# Mutating a nanobody against an Lrp/AsnC ligand-binding domain

The starting design was a 123-residue nanobody that sat across a helix, a loop and a strand of its target, an Lrp/AsnC ligand binding domain-containing protein from Paracoccaceae. Every structure and effect described here was computed, and none was measured.

Target: MHCVFVQLRCEPGKTYDVADAIWEREIVSELYSTSGDYDLLMKIYVPDDADIGRFINEKLLDIPGISRSLTTLTFRAF

Starting nanobody: QVQLQESGGGLVQAGGSLRVSCAASGRTISDYLTAWFRQAPGKEREFLAAMAFTGRTKYGDSVRGRFTISRDYAKNSVDLQLDGLRPEDTAVYYCAATEYVTSDLIEGEFAYWGQGTQVTVSS

Structure prediction before any mutation:
Amino acid sequence: MHCVFVQLRCEPGKTYDVADAIWEREIVSELYSTSGDYDLLMKIYVPDDADIGRFINEKLLDIPGISRSLTTLTFRAF
Amino acid sequence: QVQLQESGGGLVQAGGSLRVSCAASGRTISDYLTAWFRQAPGKEREFLAAMAFTGRTKYGDSVRGRFTISRDYAKNSVDLQLDGLRPEDTAVYYCAATEYVTSDLIEGEFAYWGQGTQVTVSS
Repeated sequence: MHCVFVQLRCEPGKTYDVADAIWEREIVSELYSTSGDYDLLMKIYVPDDADIGRFINEKLLDIPGISRSLTTLTFRAF
Repeated sequence: QVQLQESGGGLVQAGGSLRVSCAASGRTISDYLTAWFRQAPGKEREFLAAMAFTGRTKYGDSVRGRFTISRDYAKNSVDLQLDGLRPEDTAVYYCAATEYVTSDLIEGEFAYWGQGTQVTVSS
């Protein structure tokens, strides 16, 4: 499993709905609300043999209310 | 940090009902992902129910349909209604909380714990 962080920008008023939909998908290790340019921060684990972009796309893209995402790959925790 | 205290445990006959309560102090309980676990002697802590800060709930398979998690803003508490109790429900019931939402509803994901309340179901 690879650890990946995803930040999500949500349409106005949609952040809680997006967070609930993410929780229903059962893919999130940690999910936070955040300030700044993005509204949500996710920590997820992606299978070693999966395409990370495709995995995120297939698990998230049909959730209404997401306007932007930023994926941050990790290599190893210290 | 949030401090959690469970109450409402006791002795009840099989088929009976009981309500356990988790009161929070120091912080507002609805700011957390909250959960109920239980632990019978010699067993690992078992997930029972969780409530996200949005009010969304999830239940463990062994208790779905019998237990109901709810929130009481006036008491700053998260409660678990235990219906249809069986002797195998005998355990210490623990309230837990963490500052983020997780799909991994296991003991290790929760940072804050109460001391537990004993529920004993007689045959």

Numbering runs sequentially along each chain, without an antibody scheme. The nanobody's three binding loops converged on the target's helical Trp23. CDR2 also reached the target's Asp20, Glu24 and Glu26, while CDR3 ran along the loop and strand as far as Tyr32. Each mutant of the nanobody was compared with the current lead, initially this design.

## L33I/F53T/T102I

Leu33 in CDR1 rested on the target's Trp23, and Phe53 in CDR2 had no consistent partner. Thr102 in CDR3 hydrogen-bonded through its backbone to target Trp23 and through its side chain to the Ser29 backbone. The mutant ranked lower and could not be placed confidently. Losing the threonine hydroxyl may have mattered, though the three mutations could not be separated.

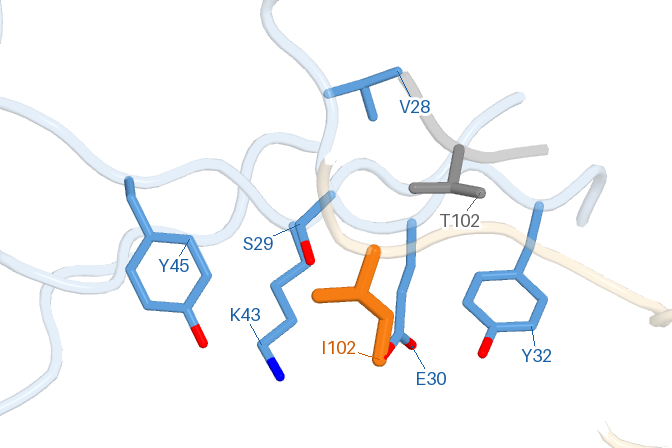
T102I overlaid on the earlier pose near Val28, Ser29 and Glu30, with the old side chain gray, the new one orange and target residues blue. These views use one predicted model apiece and draw its polar contacts as dashes; the description keeps to bonds found in a majority of the models.

## Y100L/D104S

In CDR3, Tyr100 lay against the target's Glu30 and Tyr32, while Asp104 only grazed Val28 and Ser29. This pair was predicted to destabilize the complex, and no reliable pose emerged. Leucine may have covered the strand less well than a flat ring.

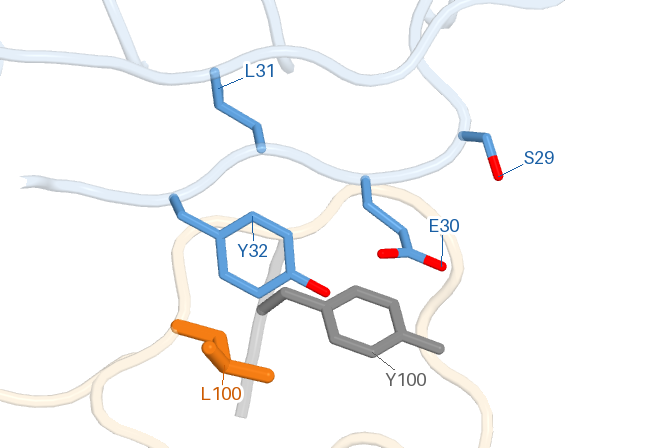
Y100L beside target Glu30 and Tyr32.

## K58L/S103G

Lys58 in CDR2 formed a salt bridge with the target's Glu26, leaned on Trp23 and hydrogen-bonded to its backbone. Ser103 in CDR3 nestled against target Glu26 and Val28, bonding to the backbone of Ile27 and Val28. The result was a poorer predicted binder of uncertain orientation. Neither replacement can make side-chain hydrogen bonds, a plausible cause.

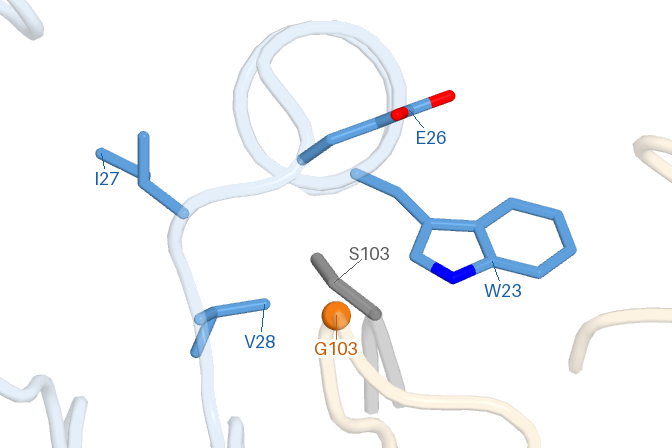
S103G overlaid on the earlier pose, with target Glu26, Ile27 and Val28.

## T54K/L105F

Thr54 in CDR2 touched the target's Tyr16 and hydrogen-bonded to Asp20; Leu105 in CDR3 contacted Trp23. The double mutant ranked lower, with no dependable placement. Lysine could complement an aspartate, but either larger side chain may have crowded the helix.

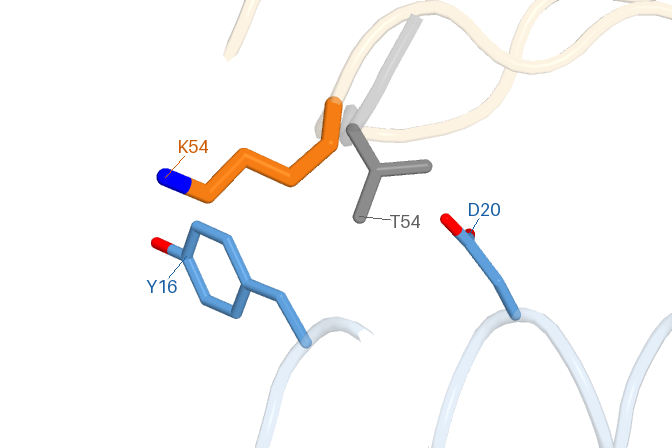
T54K overlaid on the earlier pose, with target Tyr16 and Asp20.

## L33F/A50L/L105S

Leu33, Ala50 and Leu105, one from each binding loop, all packed against the target's Trp23. Changing them together was predicted to destabilize the complex and left the pose unresolved. Enlarging two side chains while shrinking the third probably spoiled the fit around the indole.

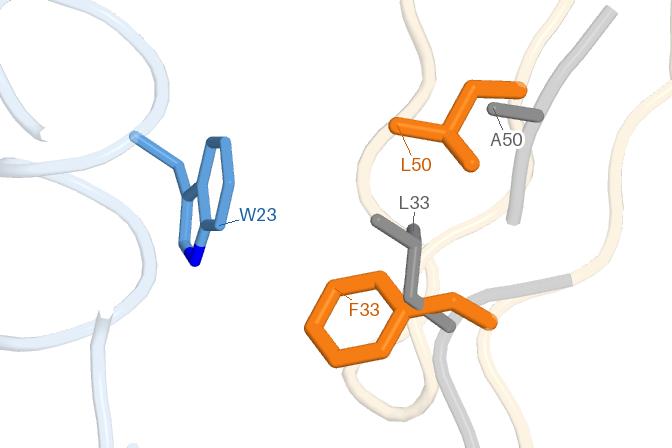
L33F and A50L around target Trp23.

## S103L

This mutation removed only the serine whose hydroxyl bonded to the backbone of the target's Ile27 and Val28. Leucine gave a poorer predicted binder that lacked a credible pose. A nonpolar side chain presumably left those backbone groups without a partner.

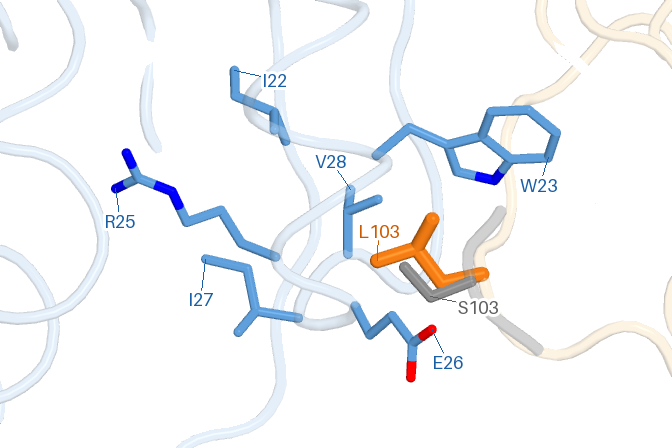
S103L overlaid on the earlier pose, with target Trp23 and Glu26 to Val28.

## T102V/D104P/L105M

Within CDR3, Thr102 bonded to the target's Trp23 and Ser29, Asp104 brushed the adjoining loop and strand, and Leu105 met Trp23. The mutant ranked lower, and its binding mode was unclear. Valine resembles threonine in shape but lacks the hydroxyl; proline might also have distorted CDR3.

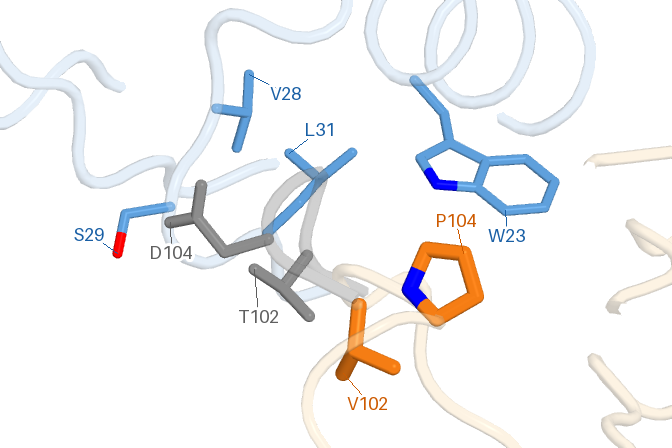
T102V and D104P near target Trp23, Val28 and Ser29.

## A52F/K58W/V101I

Ala52, Lys58 and Val101 all touched the target's Trp23. Lys58 also paired with target Glu26, and Val101 packed on Leu31 and shared a backbone hydrogen bond with it. These mutations were predicted to destabilize the complex, and no convincing pose was found. Added bulk and the loss of lysine's charge were both possible causes.

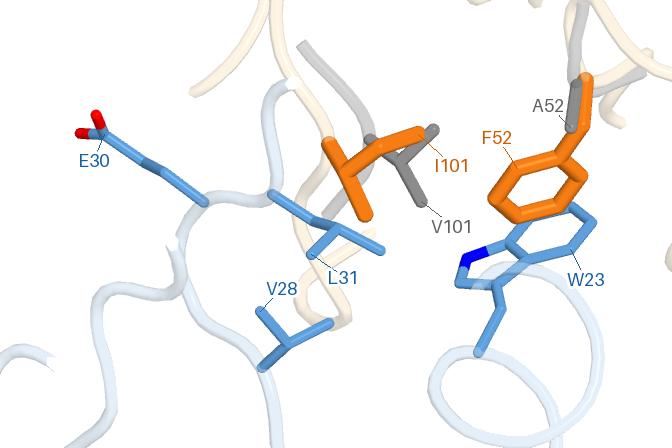
V101I and A52F overlaid on the earlier pose, with target Trp23 and Leu31.

## T57I/S103R

Thr57 in CDR2 had only marginal contact with the target's Trp23, whereas Ser103 bonded to the target's loop. A poorer predicted binder resulted, without a trustworthy pose. Arginine can donate hydrogen bonds, but it may have been too long to reach back to the nearby backbone.

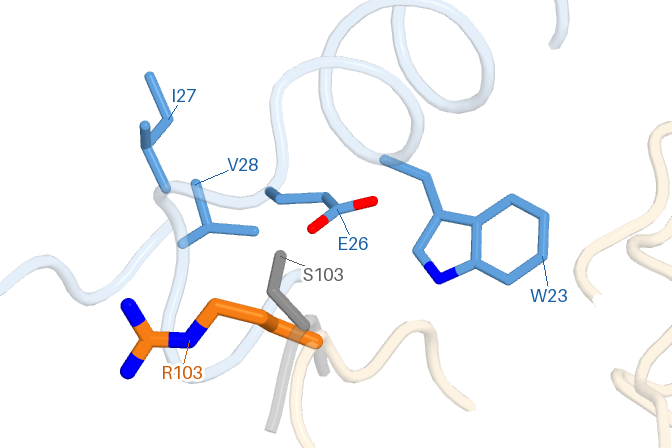
S103R beside target Glu26, Ile27 and Val28.

## F53I

Phe53 in CDR2 made no lasting contact with the target. With isoleucine there, the design ranked lower and could not be positioned with confidence. The contacts did not explain this, so the ring may have helped shape CDR2.

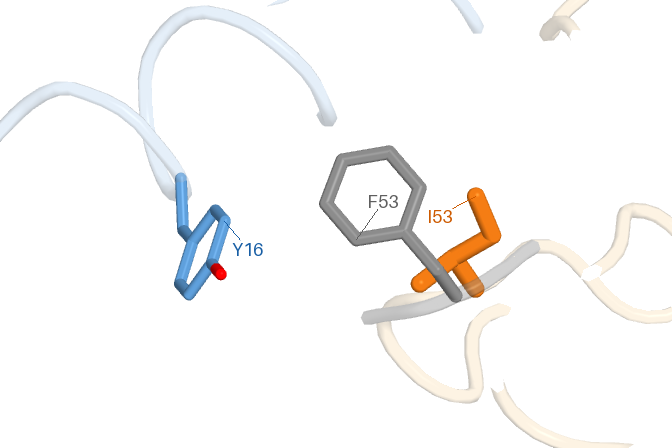
F53I near target Tyr16.

## S103N

Ser103 packed against the target's Glu26 and Val28 and bonded to the backbone of Ile27 and Val28. Asparagine was predicted to stabilize the complex greatly, and this mutant became the current lead.

Asn103 kept those contacts and added hydrogen bonds to the target's Glu26 and the backbone of Trp23. Its short amide both donates and accepts, and apparently satisfied more of this loop's polar groups than one hydroxyl could.

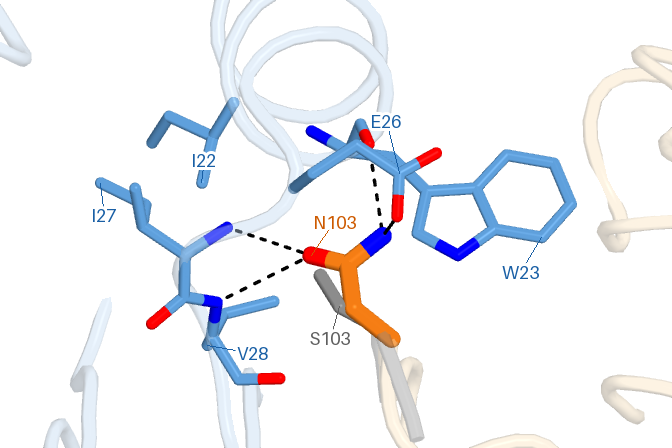
S103N with target Trp23, Glu26, Ile27 and Val28.

## T57W/E109R

Thr57 skimmed the target's Trp23, and Glu109 in CDR3 sat close to the like-charged target Glu30. The pair gave a better predicted binder, and both mutations were carried forward.

Arg109 formed a salt bridge with target Glu30 and hydrogen-bonded to the side chain and backbone of Ser29, while Trp57 remained peripheral. Turning repulsion into attraction was the likelier explanation, although neither mutation was tested alone.

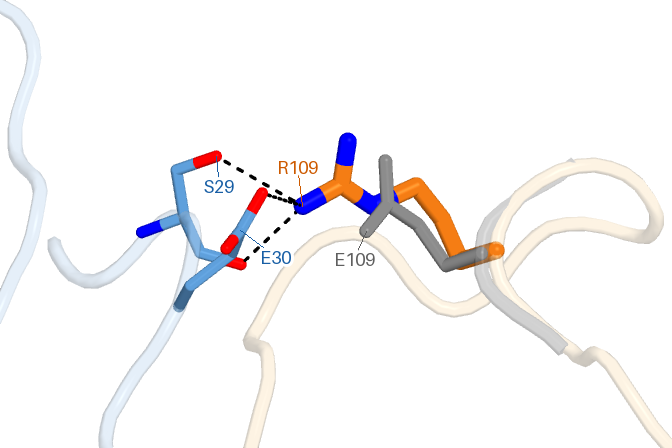
E109R with target Ser29 and Glu30.

## A52W/N103I

Ala52 lay against the target's Trp23, and Asn103 bonded to Trp23, Glu26, Ile27 and Val28. This mutant ranked far lower than the current lead and had no reliable pose. Isoleucine could not supply the amide's hydrogen bonds, and tryptophan may have been too bulky.

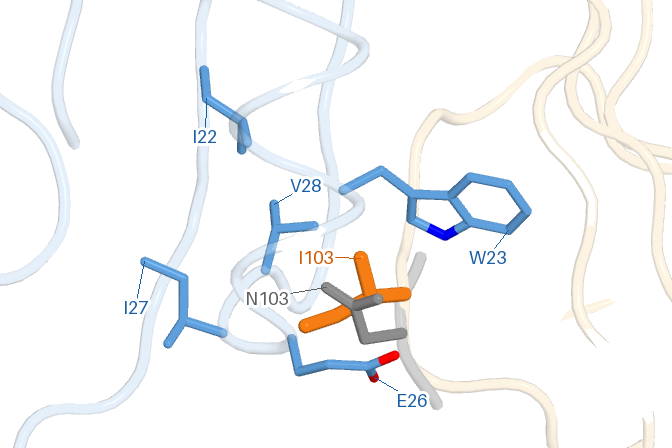
N103I overlaid on the earlier pose, with target Trp23 and Glu26 to Val28.

## N103D

Here a carboxylate of nearly the same shape replaced the amide that bonded to the target's Glu26 and the backbone of Trp23, Ile27 and Val28. It made a much poorer predicted binder.

Asp103 still bonded to target Ile27 and Val28, but lost the hydrogen bonds to Trp23 and Glu26. That suggested the amide's donor group mattered, and a negative charge beside Glu26 probably added to the cost.

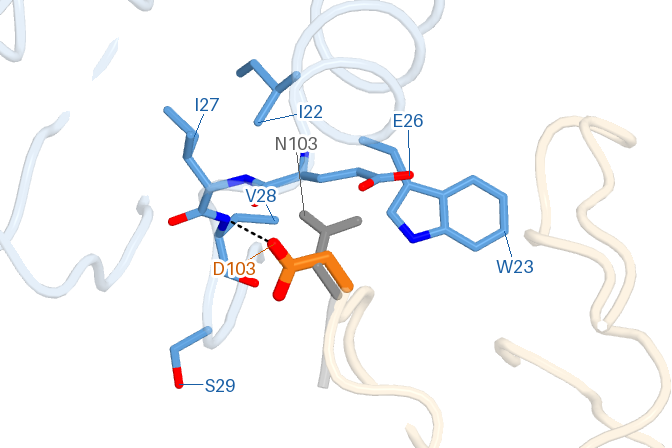
N103D with target Trp23, Glu26, Ile27 and Val28.

## A52M/R56K/T98V

Ala52 touched only the target's Trp23. Arg56 in CDR2 lay on target Asp20 and Trp23 and formed a salt bridge with Glu24, while Thr98 had no regular partner. The triple mutant ranked higher and became the current lead.

Met52 reached target Ala19 as well as Trp23, and Lys56 kept the salt bridge while also packing on Glu24. Val98 made no steady contact, but Asn103 now packed on target Val28. Flexible methionine may have filled space that rigid rings could not, though no single mutation could be credited.

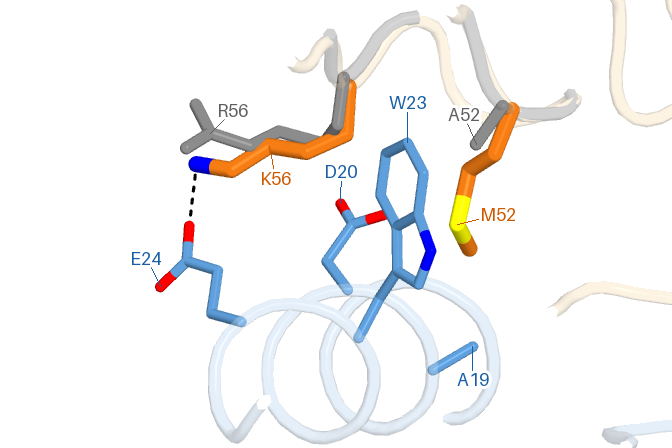
R56K and A52M with target Ala19, Asp20, Trp23 and Glu24.

## T54H/K56W/N103M

Thr54 hydrogen-bonded to the target's Asp20, Lys56 paired with Glu24, and Asn103 bonded to the target's loop. Replacing all three was predicted to destabilize the complex severely, leaving no clear pose. Disturbing three polar anchors at once was the likely reason.

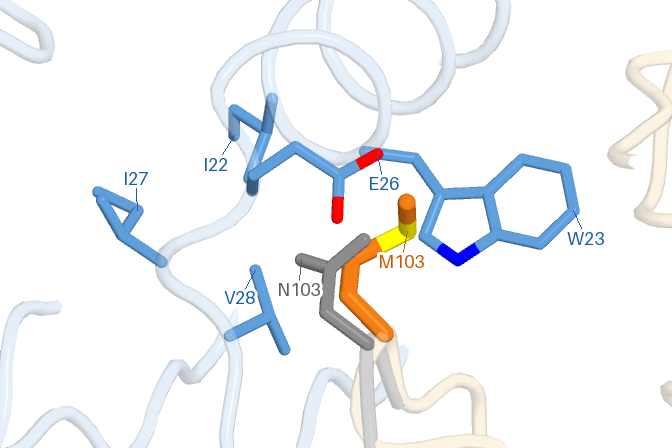
N103M overlaid on the earlier pose, with target Trp23 and Glu26 to Val28.

## The design with A52M/R56K/T57W/T98V/S103N/E109R

The best design carried these six mutations. It ranked far higher than the start and had a confidently predicted interface, in which Phe53 also touched the target's Tyr16.

Final nanobody: QVQLQESGGGLVQAGGSLRVSCAASGRTISDYLTAWFRQAPGKEREFLAAMMFTGKWKYGDSVRGRFTISRDYAKNSVDLQLDGLRPEDTAVYYCAAVEYVTNDLIEGRFAYWGQGTQVTVSS

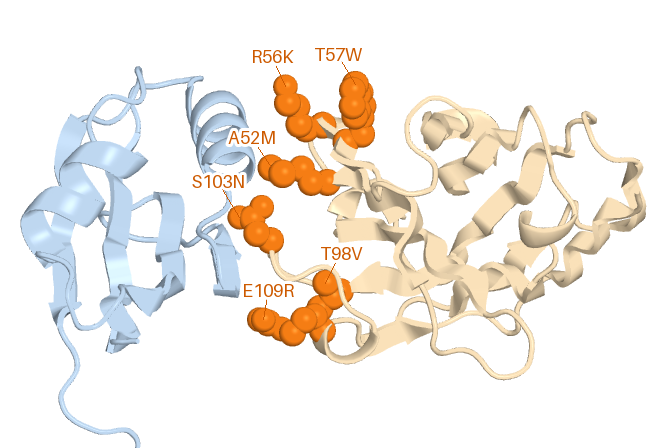
The final complex, with the target pale blue, the nanobody pale orange and the mutated side chains as orange spheres.

## What the predictions favor

The predictions favored a snug nonpolar surround for the target's Trp23, built from the nanobody's Leu33, Ala50, Met52 and Val101. The clearest preference was for a short, neutral amide at nanobody position 103, facing the target's loop backbone. Around these, the favored nanobody placed positive side chains at 56, 58 and 109 opposite target Glu24, Glu26 and Glu30. It kept hydroxyls at 54 and 102, aromatic rings at 53 and 100, and the backbone pairing of Val101 with target Leu31.

The predictions argued against nonpolar, long or acidic residues in place of Asn103. Less firmly, since those mutations came in groups, they disfavored new aromatic bulk against the target's Trp23, the loss of salt bridges, and negative charge near the target's Glu30.